Nanobody mutations against a DUF2293 protein from Pedomonas

How do you cover exposed aromatic rings when carboxylates sit on the same surface? That was the problem at this mostly helical site on a DUF2293 domain-containing protein from Pedomonas. Rings generally suit nonpolar neighbours, while acids are costly to bury without a hydrogen bond or a countercharge.

Target, possibly a single domain of the protein: MASGARQLWAERVRARFPACPGYFRDEIAERLAVRLVPPGLERQAVEEMARSVIRHQLTDYDSLLAEHTLSREEARQIVEMEVEDWLAEWQGGKA

Starting nanobody: QVQLQESGGGLVQAGGSLRLSCAASGRTSEIAVMGWFRQAPGKEREFVAAVKRISGTTYYADSVKGRFTISRDNAKNTVFLQMNSLKPEDTAVYYCAGAVTAPRIREPEGYDYWGKGTQVTVSS

Folding the sequences together gives this model.
Amino acid sequence: MASGARQLWAERVRARFPACPGYFRDEIAERLAVRLVPPGLERQAVEEMARSVIRHQLTDYDSLLAEHTLSREEARQIVEMEVEDWLAEWQGGKA
Amino acid sequence: QVQLQESGGGLVQAGGSLRLSCAASGRTSEIAVMGWFRQAPGKEREFVAAVKRISGTTYYADSVKGRFTISRDNAKNTVFLQMNSLKPEDTAVYYCAGAVTAPRIREPEGYDYWGKGTQVTVSS
């Protein structure tokens, strides 16, 4: 039985990112379910977790860090456009 | 959830060209990377080329750079491999593959869906 917290977070992810595949929606919800998110910050928490999941699972971010020639900020800047493109895709669409 | 079907394989003389196609169907929106691998008899499956769906970034094995071009048609969920200047060493079964995640693009273990393969035979 999935926890009630995980189910509630999955519903919030679905509301914010309706085109997010279930694989990623479940991942985001699971990570949020074990965090202390202050009341009123749920939408921001969903968006920040979605960005983190995209960076690590859908971009070259970890590979860039493994080369040890870039700071975390530099690696984030390199992949920023791709992260935004994925977020737009998850928000509903082909635009 | 995702089905991949290759086509376009065949017999061709050295120096010739072939174009492989891979049609994807099912829940294709979850696919982040489409790629091509090949396997010659008695050898391990090796990376050939890949393309990311959203960014369009392409990747190639050194052995095929300059001769092979990967491209995709988003409207048809189809990926192509244009193979020019073919050599007998390119003889293999070519497999289309799809990955839900991107970090292991050059490794077969990073791919979640596989086609059945199409034979490419390059004669001297």

Numbering runs sequentially along each chain, without an antibody scheme. Every structure and every effect on binding below was computed, not measured. Each step mutated the template, meaning the best design up to then.

At the start, the binder's CDR1 rested Glu30 on target Pro21 and Ala32 on target Trp86. CDR2 faced the target's acids, Asp60, Glu82, Asp85 and Glu89, and CDR3 lay across its Tyr23, Phe24, Gln57 and Leu58. All mutations are in the binder.

Step 1. With K52R/I54K, the binder was predicted to bind about as tightly as the template, which stayed. Lys52 had formed salt bridges with target Asp60 and Glu82. Arginine kept Asp60 and gave up Glu82, but touched Thr59 and hydrogen-bonded to the Leu58 backbone. Lys54 lay against target Asp85 and Trp86 as isoleucine had, and turned the Glu89 contact into a salt bridge. Binder Arg53 gained contact with Trp86, while Ala102 and Pro103 lost their packing on the target, so gains and losses may have cancelled.

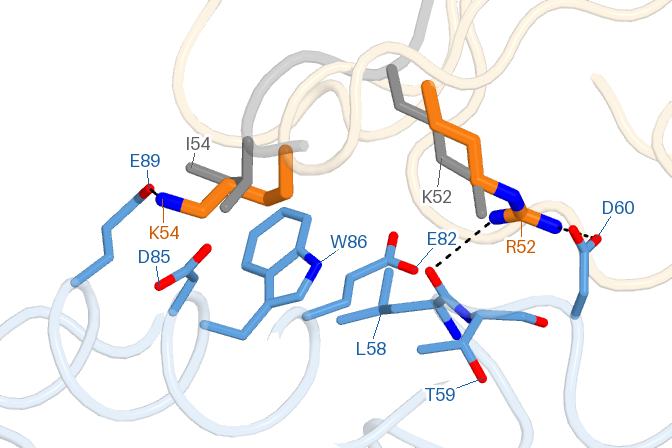
K52R/I54K near target Asp60, Glu82, Trp86 and Glu89, with old side chains in gray, new ones in orange and target residues in blue. Throughout, dashed lines are the polar contacts of just the one model drawn; the text follows the consensus of the predictions, so the two can differ.

Step 2. I54K/T101L placed far below the template in predicted binding, and no reliable pose emerged. Binder Thr101 in CDR3 had sat against target Phe24 and Gln57. Since Lys54 had been tolerated in step 1, the larger leucine was the likelier culprit, though Arg52 might have compensated for the lysine there.

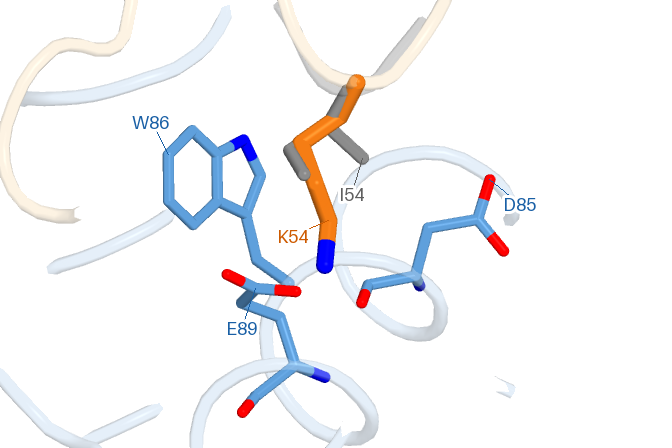
I54K, overlaid on the template's pose, beside target Asp85, Trp86 and Glu89.

Step 3. K52H/I54V gave a much worse predicted binder, which could not be placed with confidence. Histidine is shorter than lysine and mostly neutral, so it would be a poor partner for target Asp60 and Glu82. Valine offers one carbon less to target Trp86. Either could have been responsible.

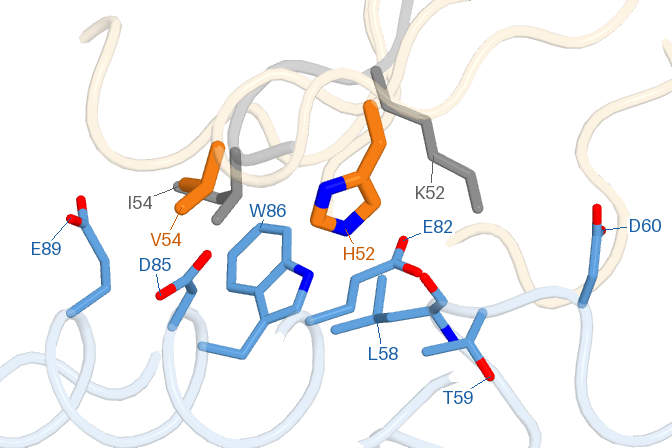
K52H/I54V with target Asp60, Glu82, Asp85, Trp86 and Glu89.

Step 4. The binder with S55A/V100I was predicted to outbind the template, and replaced it. The partners were unchanged: position 55 in CDR2 still touched target Glu82, and position 100 in CDR3 still lay on Tyr23 and Phe24. Isoleucine's extra carbon may have covered those rings more fully, and alanine removed a hydroxyl with no evident hydrogen bond to the target. Neither was tested alone.

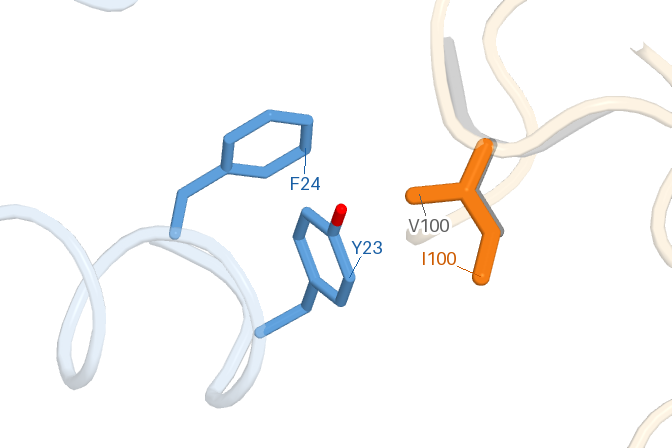
V100I against target Tyr23 and Phe24.

Step 5. With E30K/I54V, the modelled association seemed to deteriorate sharply, leaving no dependable pose. The first mutation reversed a CDR1 charge beside target Pro21, and the second shortened the side chain against Trp86. Valine had now appeared in two poor variants, which was suggestive, but the charge reversal could also have mattered.

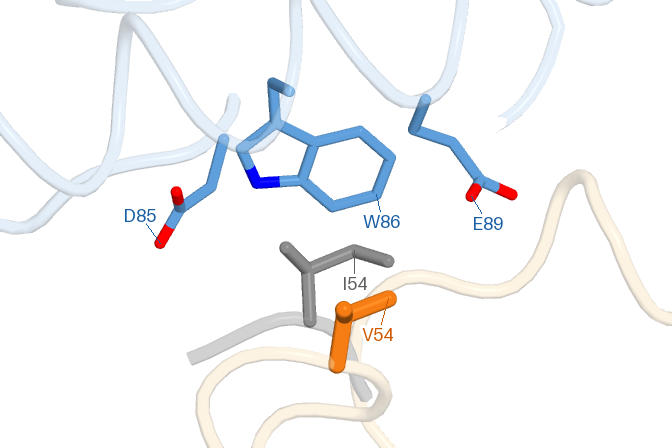
I54V, superimposed on the template's pose, next to target Asp85, Trp86 and Glu89.

Step 6. The R53L/I105L variant performed far worse than the template in the prediction, and its placement was uncertain. Leucine could not reproduce the salt bridge from binder Arg53 to target Glu89. That seemed the simpler explanation, because Ile105 had no steady target contact, although it might have supported the shape of CDR3.

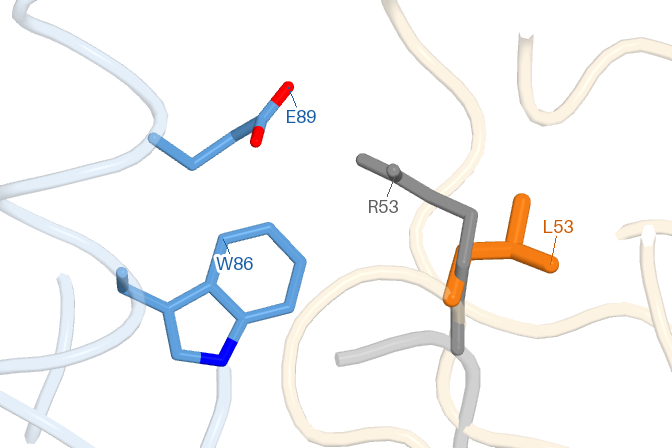
R53L near target Trp86 and Glu89.

Step 7. T101S/A102V was expected to bind much like the template, and was not carried forward. Binder Thr101 had by now been touching target Tyr23, Phe24 and Gln57; serine, lacking the methyl, reached only Gln57. Val102 preserved alanine's backbone hydrogen bond to Gln57 and its contact with Leu58, and added Thr59. The extra packing may have offset the loss at the rings.

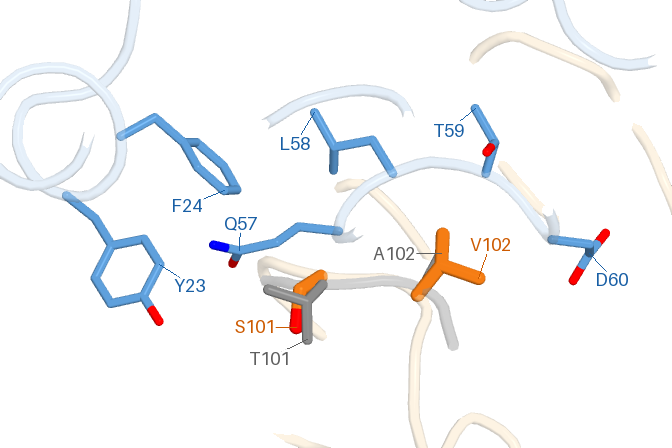
T101S/A102V with target Tyr23, Phe24, Gln57, Leu58 and Thr59.

Step 8. Y59F/T101W came out far below the template in computed binding, with no trustworthy complex. Phenylalanine removed the hydroxyl through which binder Tyr59, in CDR2, could hydrogen-bond to target Asp60. Tryptophan put a large indole where a small threonine had met target Tyr23 and Phe24. Both were plausible liabilities.

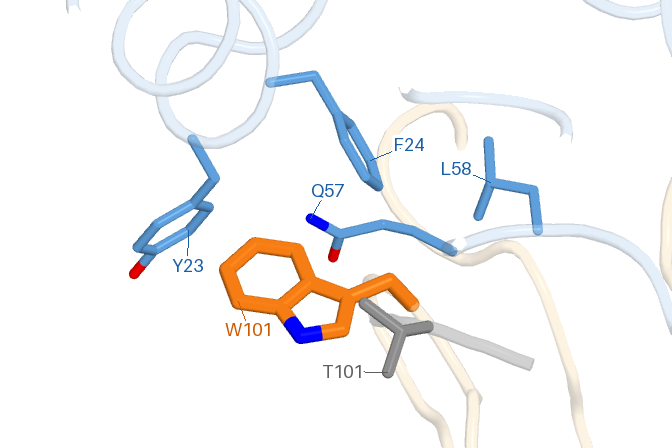
T101W among target Tyr23, Phe24, Gln57 and Leu58.

Step 9. T101Y made a worse binder by prediction. Tyrosine still touched target Phe24 and Gln57 but lost Tyr23. Adding a ring beside the target's rings might sound attractive, yet this single mutation suggested that a compact side chain fitted the space better.

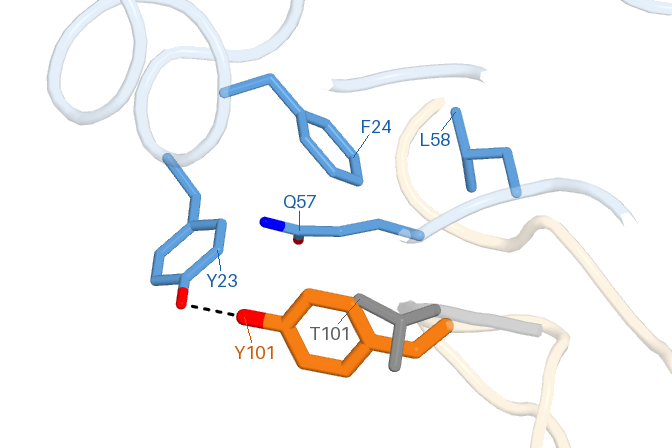
T101Y beside target Tyr23, Phe24, Gln57 and Leu58.

Step 10. The binder carrying Y59R/I100V was predicted to underperform the template by a wide margin, and lacked a convincing pose. Valine reduced the bulk against target Tyr23 and Phe24, but the starting design had docked with it. That pointed tentatively to Arg59: despite a charge complementary to target Asp60, a flexible arginine may not have reproduced tyrosine's geometry.

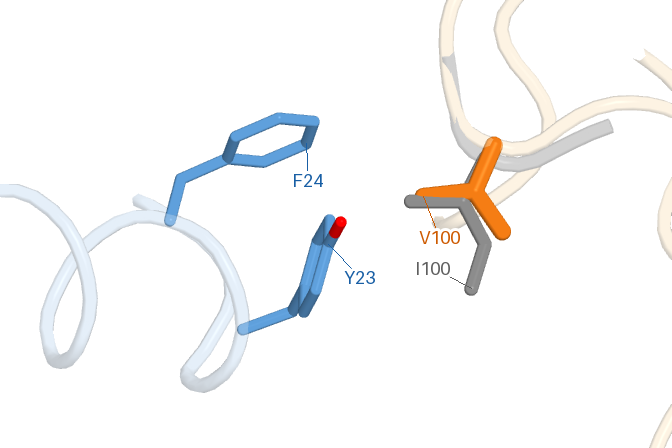
I100V next to target Tyr23 and Phe24.

Step 11. With A102G/P103N, the predicted association improved, and this became the template. Gly102 lost alanine's contact with target Leu58 but kept the backbone hydrogen bond to Gln57. Pro103 had simply rested against Gln57; asparagine did so too, while adding a backbone-to-backbone hydrogen bond with it and a hydrogen bond to the His56 backbone. In CDR2, Lys52 gained a hydrogen bond to the target's Leu58 backbone, and Tyr59 added packing against Asp60. Glycine's flexibility and the backbone NH that proline lacks may together have let the loop settle better.

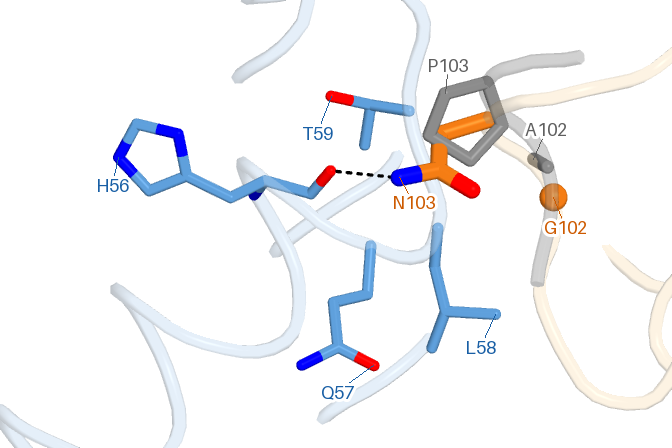
A102G/P103N along target His56, Gln57, Leu58 and Thr59.

Step 12. The I54V/Y59W variant fared far worse than the template in modelled binding. Val54 retained isoleucine's partners, target Asp85, Trp86 and Glu89. Trp59, however, only grazed Asp60, and tyrosine's hydrogen bond was gone. Binder Lys52 also lost its Asp60 salt bridge, and Asn103 its backbone bond to Gln57. The visible damage centred on Asp60, implicating tryptophan without clearing valine.

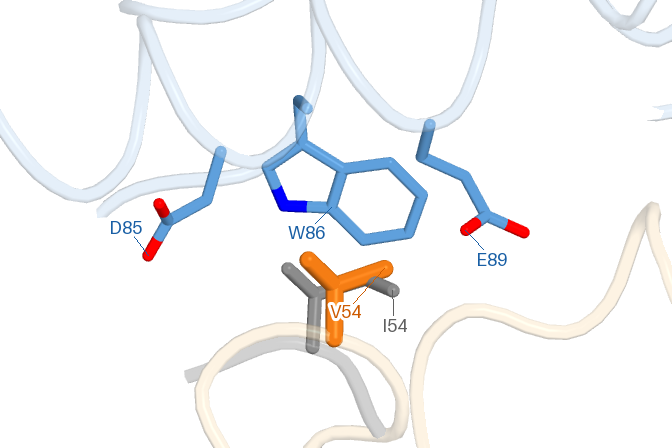
I54V against target Asp85, Trp86 and Glu89.

Step 13. R53D/N103T was predicted to bind much more loosely, and the model found no credible pose. Aspartate replaced the binder's salt bridge to target Glu89 with a like charge, probably a repulsive one. The branched threonine might also have disturbed the fit that Asn103 had made along target His56 and Gln57.

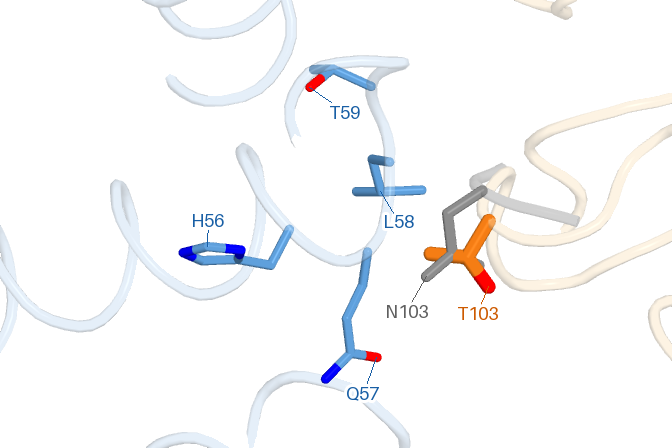
N103T, laid over the template's pose, near target His56, Gln57, Leu58 and Thr59.

Step 14. T101W alone ranked far below the template in predicted binding. Like tyrosine, tryptophan kept target Phe24 and Gln57 and lost Tyr23. The larger ring carrying the larger penalty was consistent with limited room here. It also meant that step 8 could be explained without blaming Phe59.

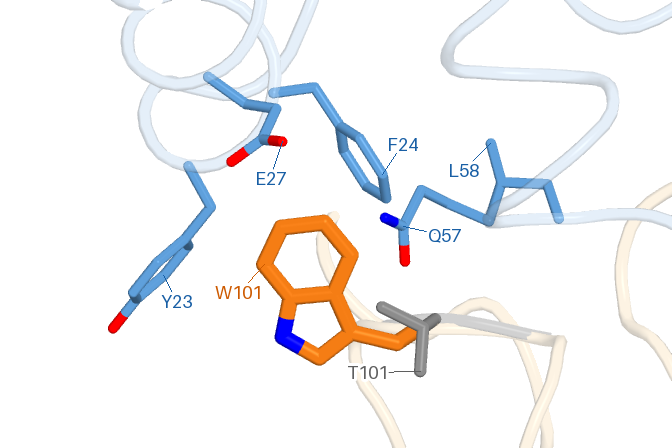
T101W with target Tyr23, Phe24, Glu27, Gln57 and Leu58.

Step 15. K52R alone gave a better predicted binder and became the template. Arginine kept lysine's salt bridge to target Asp60 and hydrogen bond to the Leu58 backbone. It dropped Glu82, but touched Thr59 and hydrogen-bonded to its backbone. Binder Asn103 lost its hydrogen bonds to His56 and Gln57, so those were apparently dispensable in this setting. The broad guanidinium group probably suited a loop offering carbonyls beside a carboxylate. In step 1, Lys54 or the earlier template may have masked this benefit.

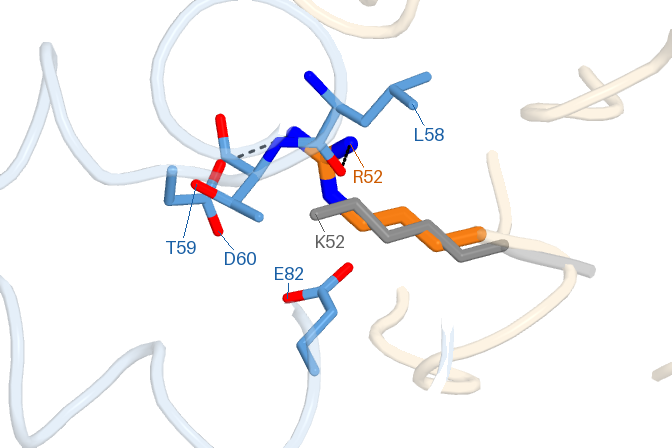
K52R among target Leu58, Thr59, Asp60 and Glu82.

Step 16. The binder with R52G/A55S was expected to fall far short of the template, and had no well-defined pose. Glycine removed the entire side chain that had engaged target Leu58, Thr59 and Asp60. Serine beside target Glu82 merely restored a starting residue, so losing arginine was the likelier cause.

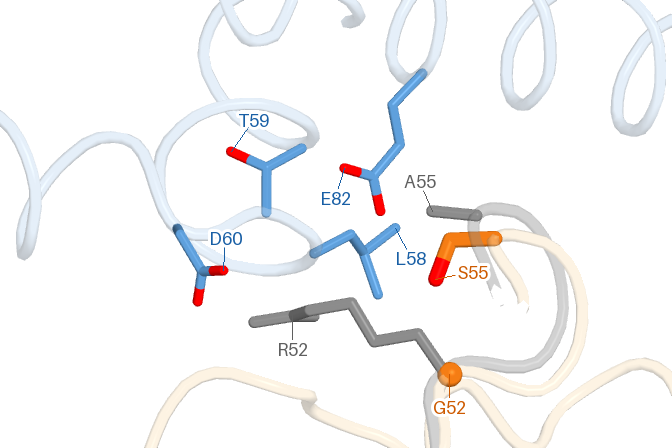
R52G/A55S, overlaid on the template's pose, near target Leu58, Thr59, Asp60 and Glu82.

The best design overall was the one from step 15, carrying K52R/S55A/V100I/A102G/P103N. It was predicted to bind far better than the start, with a confidently modelled interface.

Final sequence: QVQLQESGGGLVQAGGSLRLSCAASGRTSEIAVMGWFRQAPGKEREFVAAVRRIAGTTYYADSVKGRFTISRDNAKNTVFLQMNSLKPEDTAVYYCAGAITGNRIREPEGYDYWGKGTQVTVSS

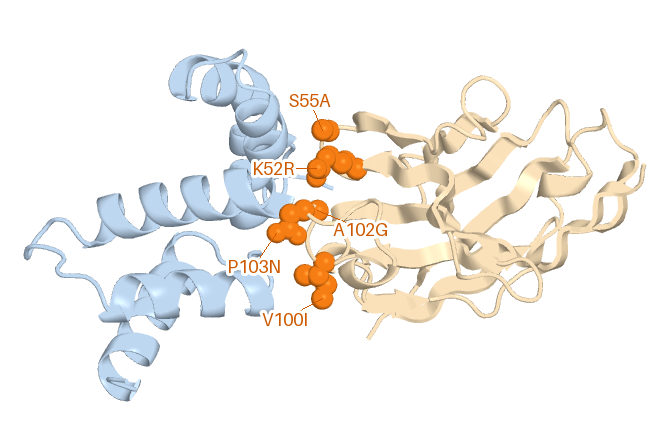
The whole final complex, with the target in pale blue, the binder in pale orange and side chains that differ from the start as orange spheres.

For this target, the predictions favored a polar anchor in CDR2: Arg52 on the target's Leu58 to Asp60 loop, Tyr59 hydrogen-bonding to Asp60, and Arg53 paired with Glu89. Beside these, binder Ala32 and Ile54 covered target Trp86, and Ala55 sat against Glu82. In CDR3, they favored aliphatic Ile100 and compact Thr101 on target Tyr23 and Phe24, followed by the Gly102/Asn103 pair, with the backbone at 102 bonded to Gln57.

The clearest thing the predictions disfavored was a large aromatic at binder position 101. Variants that removed the positive charge at 52 or 53, replaced Tyr59, or shortened Ile54 to valine also scored poorly, but each carried a second mutation, so those warnings are less certain.